# Substitutions in a minibinder against a cystatin-like protein

The target was a cystatin-like protein from Theridiidae.

Target sequence: MSMHLNIFILFCMLSISYSMMTGGWTPVSDDNPDAHEHAKFAARKISASTNNLYHMKVTNVSNIRRQVVSGLNYKMTITLAPTECKKNQNVSRDEIENCPLLLCKAPLSCNVNLWVQAWLKEDGTKLTKSTCTPLPVDSNC

Starting binder sequence: MSAAELQQQLDHYQRMRALWRDKRQELKQQGAEKHRRQIGRLSRWIDVANDQIAETKAALAAQ

Backbone model:
Amino acid sequence: MSMHLNIFILFCMLSISYSMMTGGWTPVSDDNPDAHEHAKFAARKISASTNNLYHMKVTNVSNIRRQVVSGLNYKMTITLAPTECKKNQNVSRDEIENCPLLLCKAPLSCNVNLWVQAWLKEDGTKLTKSTCTPLPVDSNC
Amino acid sequence: MSAAELQQQLDHYQRMRALWRDKRQELKQQGAEKHRRQIGRLSRWIDVANDQIAETKAALAAQ
């Protein structure tokens, strides 16, 4: 009798725990300002991890999804385009956004996951996954 | 989604909202201007939770 009751309680507790781990993934509008700031963070991390000589900037953000956890998880597709600004120059984040594009170098399409914790002063955003694929170069090249 | 799954999702959103409200209050007590950006982000996160809570409650009522 008590063994069957303990198994039932354990089964119920496992079901509750599974459902309580995370919220669902919900869509976020493509013009959401917070998501665009996260896209810029991801672009800086991906650009820094590549061997190319030029800074990359975000030219498109799409397929944005958000999940409530102990903070916020984001999934999004971003387009990273190389710019004329070289990494070996002392160029600020704002200056990179104004750099002209290198039209004859392939942009990247990246699917990225980020985890955001609002109360941390530094490193409150983490790039938890990135998968990048080169896009076609302009035919005039 | 089943009513049981929707209720568990609602409980999760309500718990996270409570956590974020508590953290926001703590930061305000430490210095609202000093933590202005963090407080603003938590307020936006609370708004996200409010939207999810409302949506989940509506789904439960439609059961």
């Amino acid at each position: 009798m008590s063994m069957h009751l303990n198994i039932f309680i354990l089964f119920c507790m496992l079901s509750i725990s599974y459902s309580m781990m995370t919220g669902g993934w919900t869509p976020v509008s493509d013009d959401n300002p917070d998501a665009h700031e996260h896209a810029k963070f991801a672009a800086r991390k991906i650009s820094a991890s590549t061997n190319n000589l030029y800074h990359m900037k975000v030219t498109n953000v799409s397929n944005i999804r958000r999940q409530v956890v102990s903070g916020l998880n984001y999934k999004m597709t971003i387009t990273l385009a190389p710019t004329e600004c070289k990494k070996n120059q002392n160029v600020s984040r704002d200056e990179i956004e104004n750099c002209p594009l290198l039209l004859c170098k392939a942009p990247l399409s990246c699917n990225v996951n980020l985890w955001v914790q609002a109360w941390l002063k530094e490193d409150g955003t983490k790039l938890t996954k990135s998968t990048c694929t080169p896009l076609p170069v302009d035919s005039n090249c | 989604m089943s009513a049981a799954e929707l209720q568990q999702q609602l409980d999760h959103y309500q718990r996270m909202r409570a956590l974020w409200r508590d953290k926001r209050q703590e930061l305000k007590q430490q210095g609202a201007e000093k933590h202005r950006r963090q407080i603003g982000r938590l307020s936006r996160w609370i708004d996200v939770a409010n939207d999810q809570i409302a949506e989940t409650k509506a789904a439960l009522a439609a059961q």

All structures and binding effects here were predicted from modelled interfaces, and none was measured.

## H12->Y

We began on the binder's first helix with H12->Y. The histidine lay against target M21, T22 and V69 and hydrogen-bonded to the backbone of G23 and V68.

When we put tyrosine there, predicted affinity fell, so the starting design remained the baseline, our best so far. The mutant had no reliable binding pose. Perhaps the larger ring did not fit so close to the target's backbone.

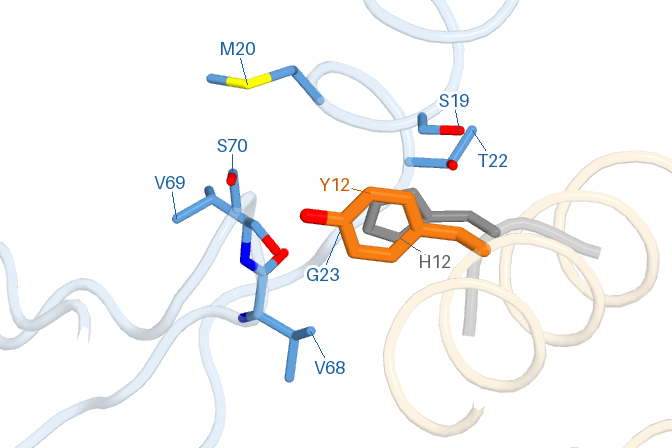
H12->Y near target T22, G23, V68 and V69, with the old side chain gray, the new one orange and the target's residues blue. Here and below, any dashes link polar atoms that lie close in one sampled model; the description keeps to bonds found in a majority of the models.

## R44->E

On the binder's second helix, R44 formed a salt bridge with target D34.

We tried R44->E, and modelled binding dropped. The mutant could not be placed with confidence and was set aside. Reversing the charge probably turned an attraction into a repulsion between two carboxylates.

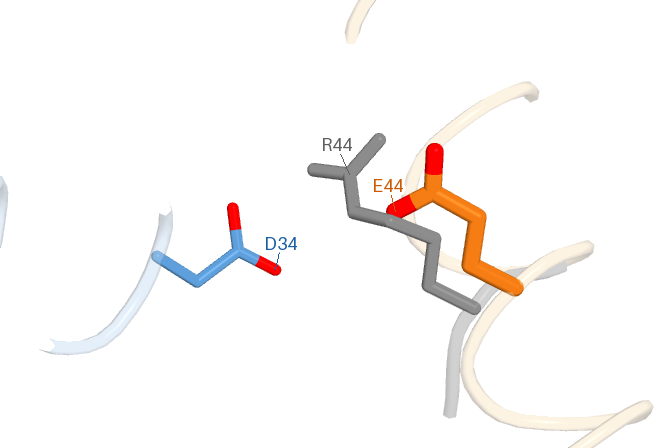
R44->E beside target D34.

## L42->Q

Next came L42->Q, at a second-helix leucine that rested on target W119.

Predicted affinity after this substitution was sharply reduced, and no dependable pose emerged. A polar amide was presumably a poor replacement for hydrocarbon against the tryptophan ring. We kept leucine.

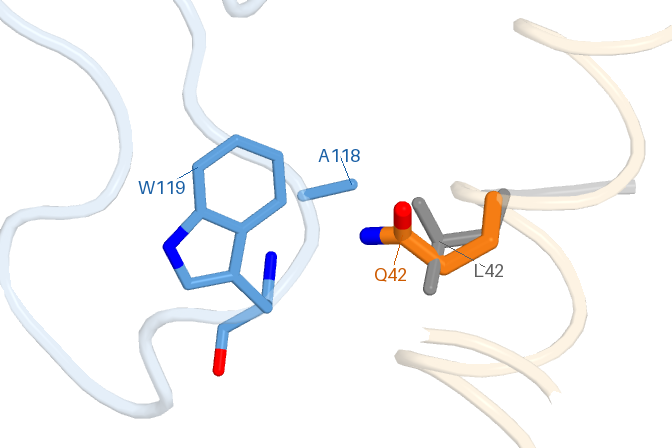
L42->Q laid onto the earlier design's pose, with target A118 and W119.

## W20->N

Back on the first helix, binder W20 touched target V68 and G71 and hydrogen-bonded to the backbone of S70.

Introduced into the binder, W20->N compromised predicted affinity, and the baseline stood. The mutant's pose was uncertain. Asparagine can form hydrogen bonds, but it likely offered too little nonpolar surface to cover this patch.

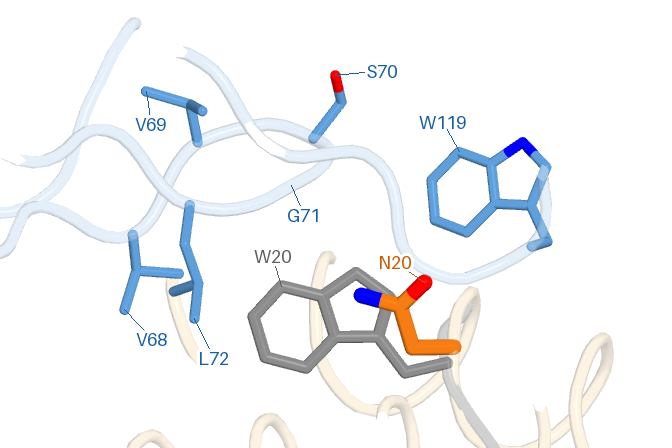
W20->N laid onto the earlier design's pose, with target V68, S70, G71 and W119.

## V48->W

Binder V48, on the second helix, sat against R66 on a target strand.

V48->W was likely a setback for binding, and we kept valine. The prediction gave no trustworthy pose. Tryptophan can stack on arginine, but here its bulk may have exceeded the available room.

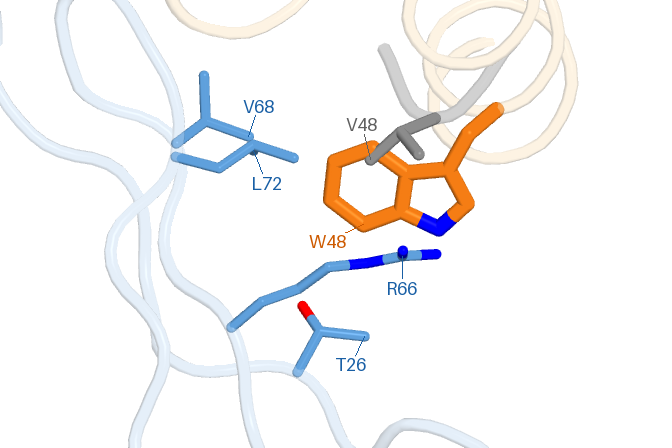
V48->W near target R66, V68 and L72.

## W45->Y

Binder W45, also on the second helix, reached two stretches of the target: G71 and L72 on one side, and V116, Q117 and A118 on the other.

When we put W45->Y into the binder, predicted affinity rose substantially, and this mutant became the baseline. Tyrosine still met target G71, L72 and A118, now touched W119, and hydrogen-bonded to the backbone of V116 and A118. Its hydroxyl can both donate and accept a hydrogen bond, so it plausibly satisfied backbone groups while the ring preserved much of the packing.

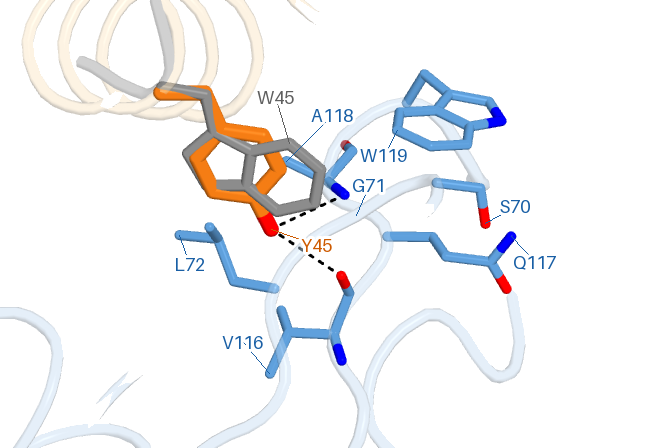
W45->Y among target G71, L72, V116, A118 and W119.

## R41->L

One helical turn away, binder R41 leaned on target A118.

We tried R41->L; binding rose in the model, and we carried it forward alongside Y45. Leucine kept the contact with A118. Elsewhere, binder Y45 gained packing against target V116, while binder Q38 lost a hydrogen bond to the backbone of target W119. A compact nonpolar side chain may have suited the alanine's methyl group better than a long, charged one.

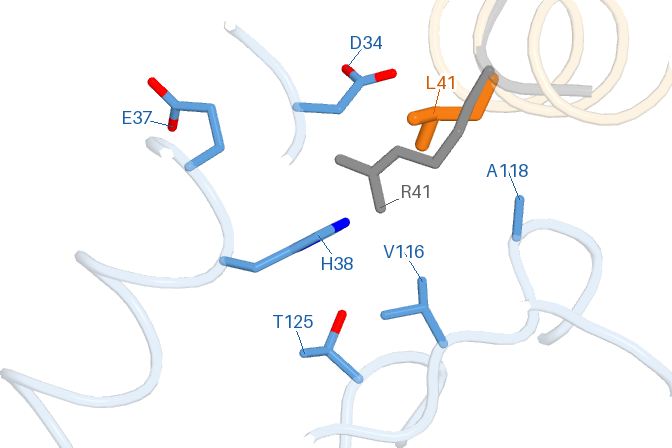
R41->L near target V116 and A118.

## V48->I

We returned to binder V48, still against target R66, with V48->I.

Predicted affinity afterwards was essentially unchanged, so valine stayed. Isoleucine also touched R66, although binder Y45 lost its packing on target V116. Taken with the tryptophan mutant, this suggested room for an extra methylene but not for a double ring.

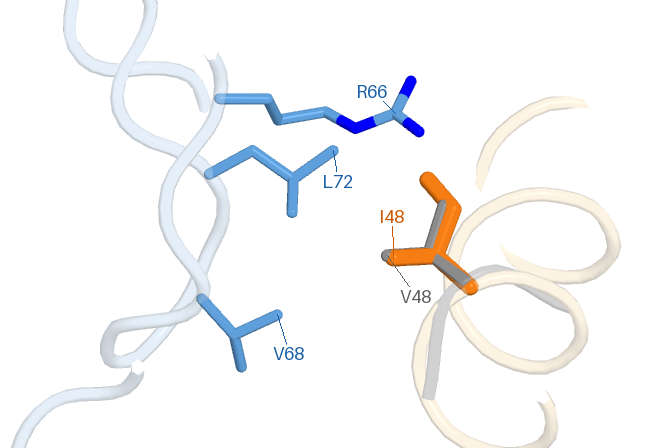
V48->I near target R66, V68 and L72.

## Q9->L

Binder Q9, early in the first helix, only grazed target T22, G23 and G24.

Introduced here, Q9->L conserved predicted affinity and was not adopted. Leucine settled against target G23, while binder Q8 lost contact with target M20. Glycine offers little surface to bury, which may explain why the new contact brought no net gain.

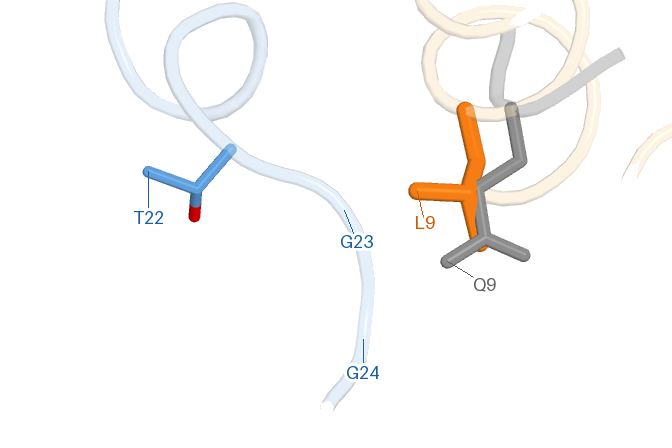
Q9->L beside target T22, G23 and G24.

## Q38->Y

In this baseline, Q38 on the binder's second helix hydrogen-bonded to the backbone of target A118 and L120.

Q38->Y was likely a major setback for binding, and glutamine stayed. No convincing pose was found. A rigid ring probably could not reach the backbone groups as the slim, flexible amide had, and may have crowded the loop.

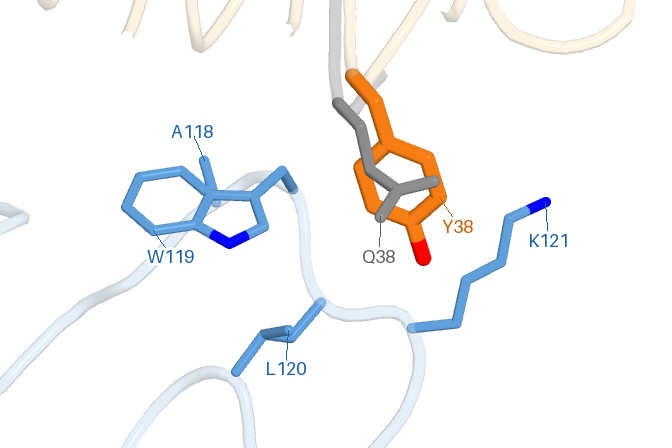
Q38->Y beside target A118, W119 and L120.

## W20->F

We revisited binder W20, which now contacted target V68, S70, G71, L72 and W119 and still hydrogen-bonded to the backbone of S70.

When we put in W20->F, predicted affinity rose, and F20 joined Y45 and L41 in the baseline. Phenylalanine touched target V68, G71 and W119, without the hydrogen bond. Binder R37 gained a salt bridge to target D123, but binder Q8 lost target M20, H12 lost target V69, and Q38 lost its bond to target L120.

These mixed changes did not clearly explain the gain. Alongside the asparagine mutant, they suggested that a well-fitting nonpolar ring mattered more than hydrogen bonding.

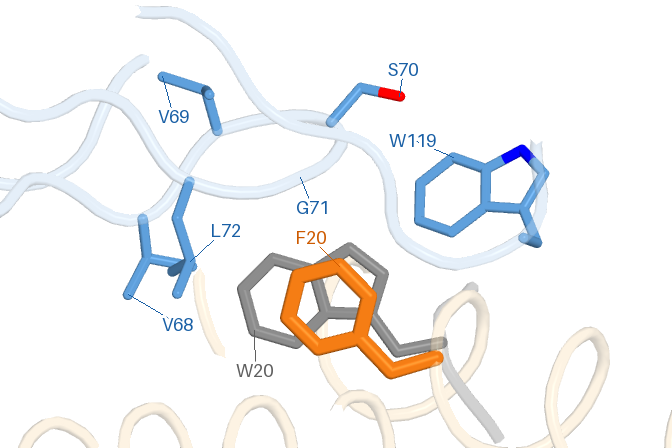
W20->F near target V68, S70, G71 and W119.

## H12->L

Binder H12 still lay against target M21 and T22, with hydrogen bonds to the backbone of G23 and V68.

We tried H12->L, and modelled binding held steady, so histidine stayed. Leucine merely brushed target V68, and the contacts did not explain why so much could be given up. The histidine's hydrogen bonds were apparently dispensable, making size the more plausible problem with tyrosine.

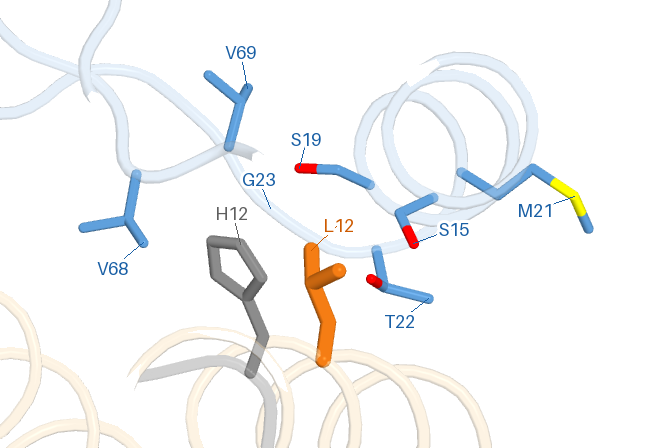
H12->L near target M21, T22, G23 and V68.

## L42->W

Binder L42 now rested on both A118 and W119 of the target.

Predicted affinity after L42->W was greatly reduced, and we again kept leucine. The mutant's placement was unreliable. Being hydrophobic was evidently not enough, and the large ring probably crowded this target loop.

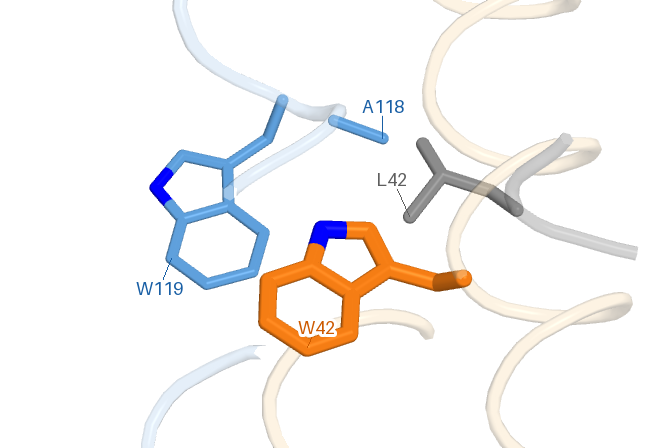
L42->W beside target A118 and W119.

## L19->M

On the first helix, binder L19 touched target S70 and W119.

Introduced into the binder, L19->M left predicted affinity about the same and was not carried forward. Methionine met the same two residues, so a flexible nonpolar chain of similar size seemed to do the same job.

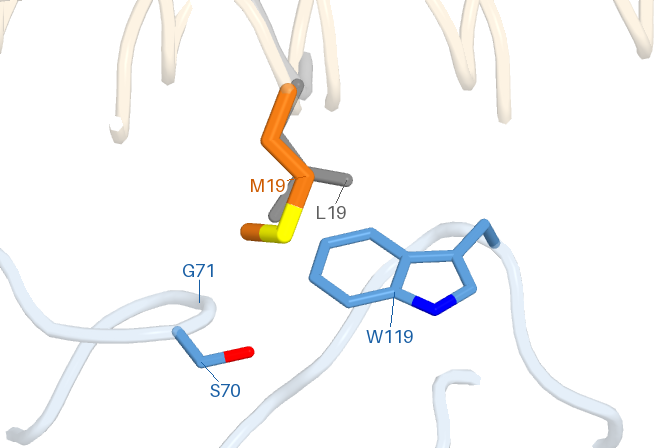
L19->M near target S70, G71 and W119.

## K23->E

Binder K23, further along that helix, lay against target W119.

K23->E was likely a wash for binding, and lysine stayed. Glutamate also touched W119; binder Y45 regained packing on target V116, and binder R37 lost its salt bridge to target D123. Tolerance of the opposite charge suggested that the contact relied on the side chain's hydrocarbon portion.

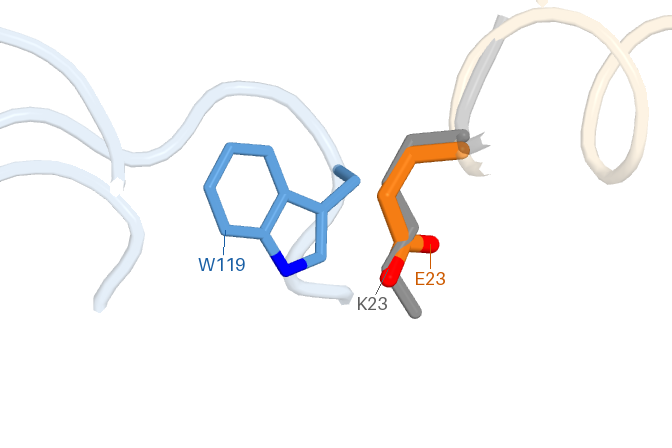
K23->E beside target W119.

## R37->K

On the second helix, binder R37 formed the baseline's salt bridge with target D123.

When we put in R37->K, predicted affinity held, and the baseline was unchanged. Lysine found no lasting partner on the target, while binder Y45 picked up packing on target V116. The salt bridge probably contributed little, as is common for pairs exposed to water.

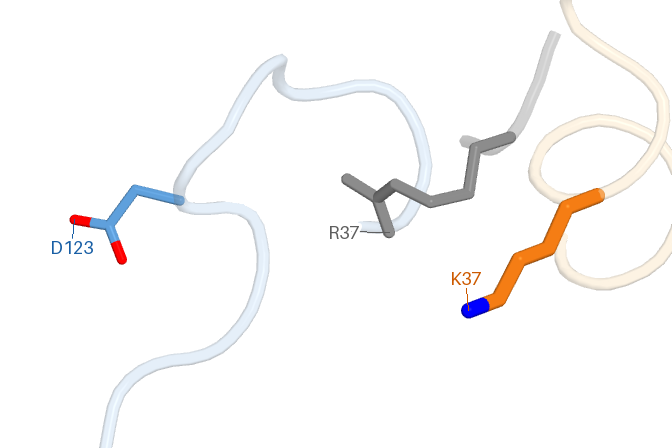
R37->K near target D123.

## Q8->A

Near the start of the first helix, binder Q8 made only a glancing contact with target M20.

We tried Q8->A; binding stayed level in the model, and we kept glutamine. Alanine made no consistent contact with the target, suggesting that this position was peripheral.

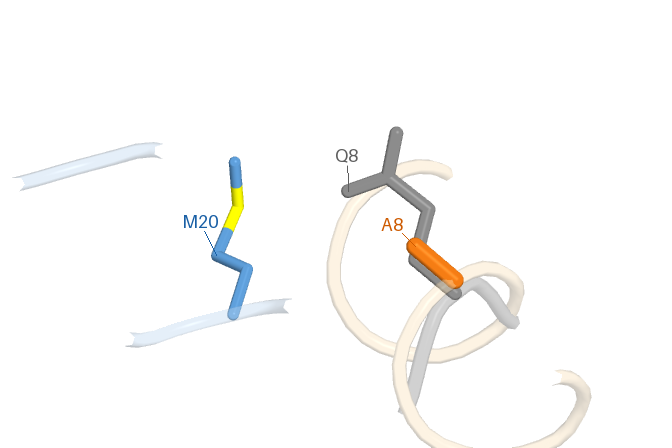
Q8->A near target M20.

## K23->R

We went back to binder K23, against target W119, with K23->R.

Predicted affinity after the substitution was about the same, so lysine remained. Arginine touched W119 too, and binder Q8 regained contact with target M20. With lysine, glutamate and arginine all comparable, charge seemed to matter little here.

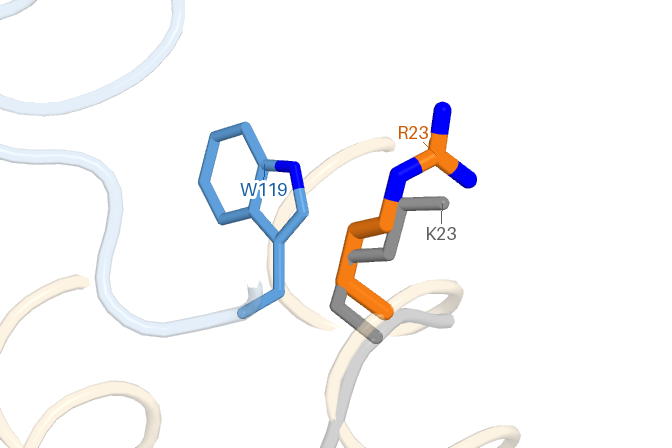
K23->R beside target W119.

## L42->I

With L42->I, we returned to the binder leucine resting on target A118 and W119.

Introduced there, isoleucine conserved predicted affinity and was not adopted. It kept both contacts, and binder Q8 again touched target M20. Given the glutamine and tryptophan mutants, the site appeared to need a medium-sized aliphatic side chain, with some freedom in its branching.

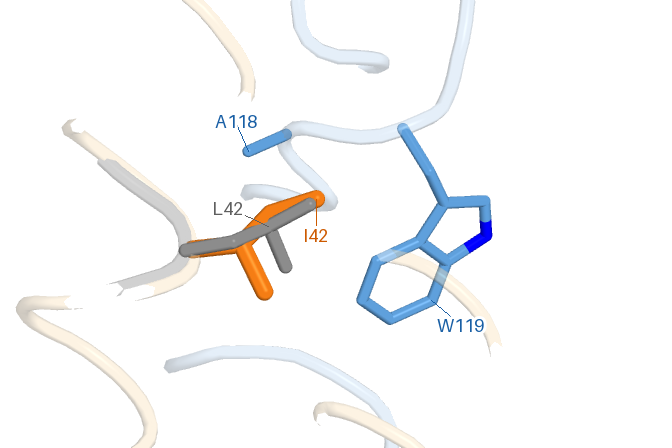
L42->I beside target A118 and W119.

## W45->Y, R41->L and W20->F together

The best design carried these three substitutions. Its predicted binding was far better than the starting design's, and its interface was modelled with confidence.

Final binder sequence: MSAAELQQQLDHYQRMRALFRDKRQELKQQGAEKHRRQIGLLSRYIDVANDQIAETKAALAAQ

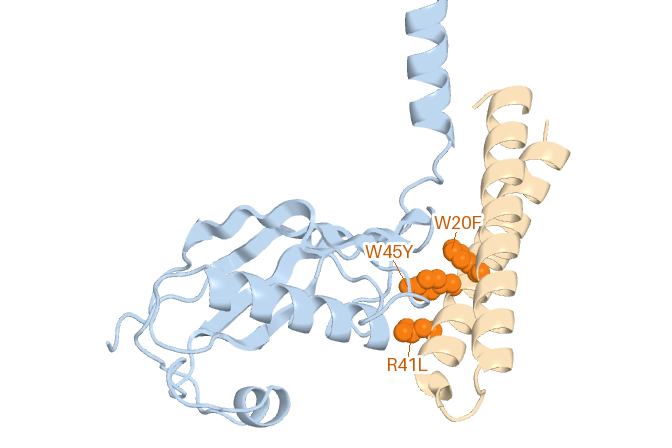
The final complex, with the target pale blue, the binder pale orange and the side chains that differ from the start as orange spheres.

## What this target wants from a binder

The predictions favored two helices covering target V68 to L72 and V116 to W119 with closely fitted side chains. At binder position 45, they favored tyrosine, combining ring packing with backbone hydrogen bonds. They also favored phenylalanine at 20, leucine at 41, leucine or isoleucine at 42, and valine or isoleucine at 48.

Among the binder's polar residues, they favored keeping Q38 by the backbone of target A118 and R44 opposite target D34, though each was tested with only one alternative. Binder Y13 and M16 also touched target V68 but were never varied. Binder positions 8, 9, 19, 23 and 37 tolerated the substitutions tried, and 12 accepted leucine.

The predictions argued against large rings at binder positions 12, 38, 42 and 48, polar amides at 20 and 42, and a negative charge at 44. Overall, they favored fit over bulk: every retained substitution made a side chain smaller.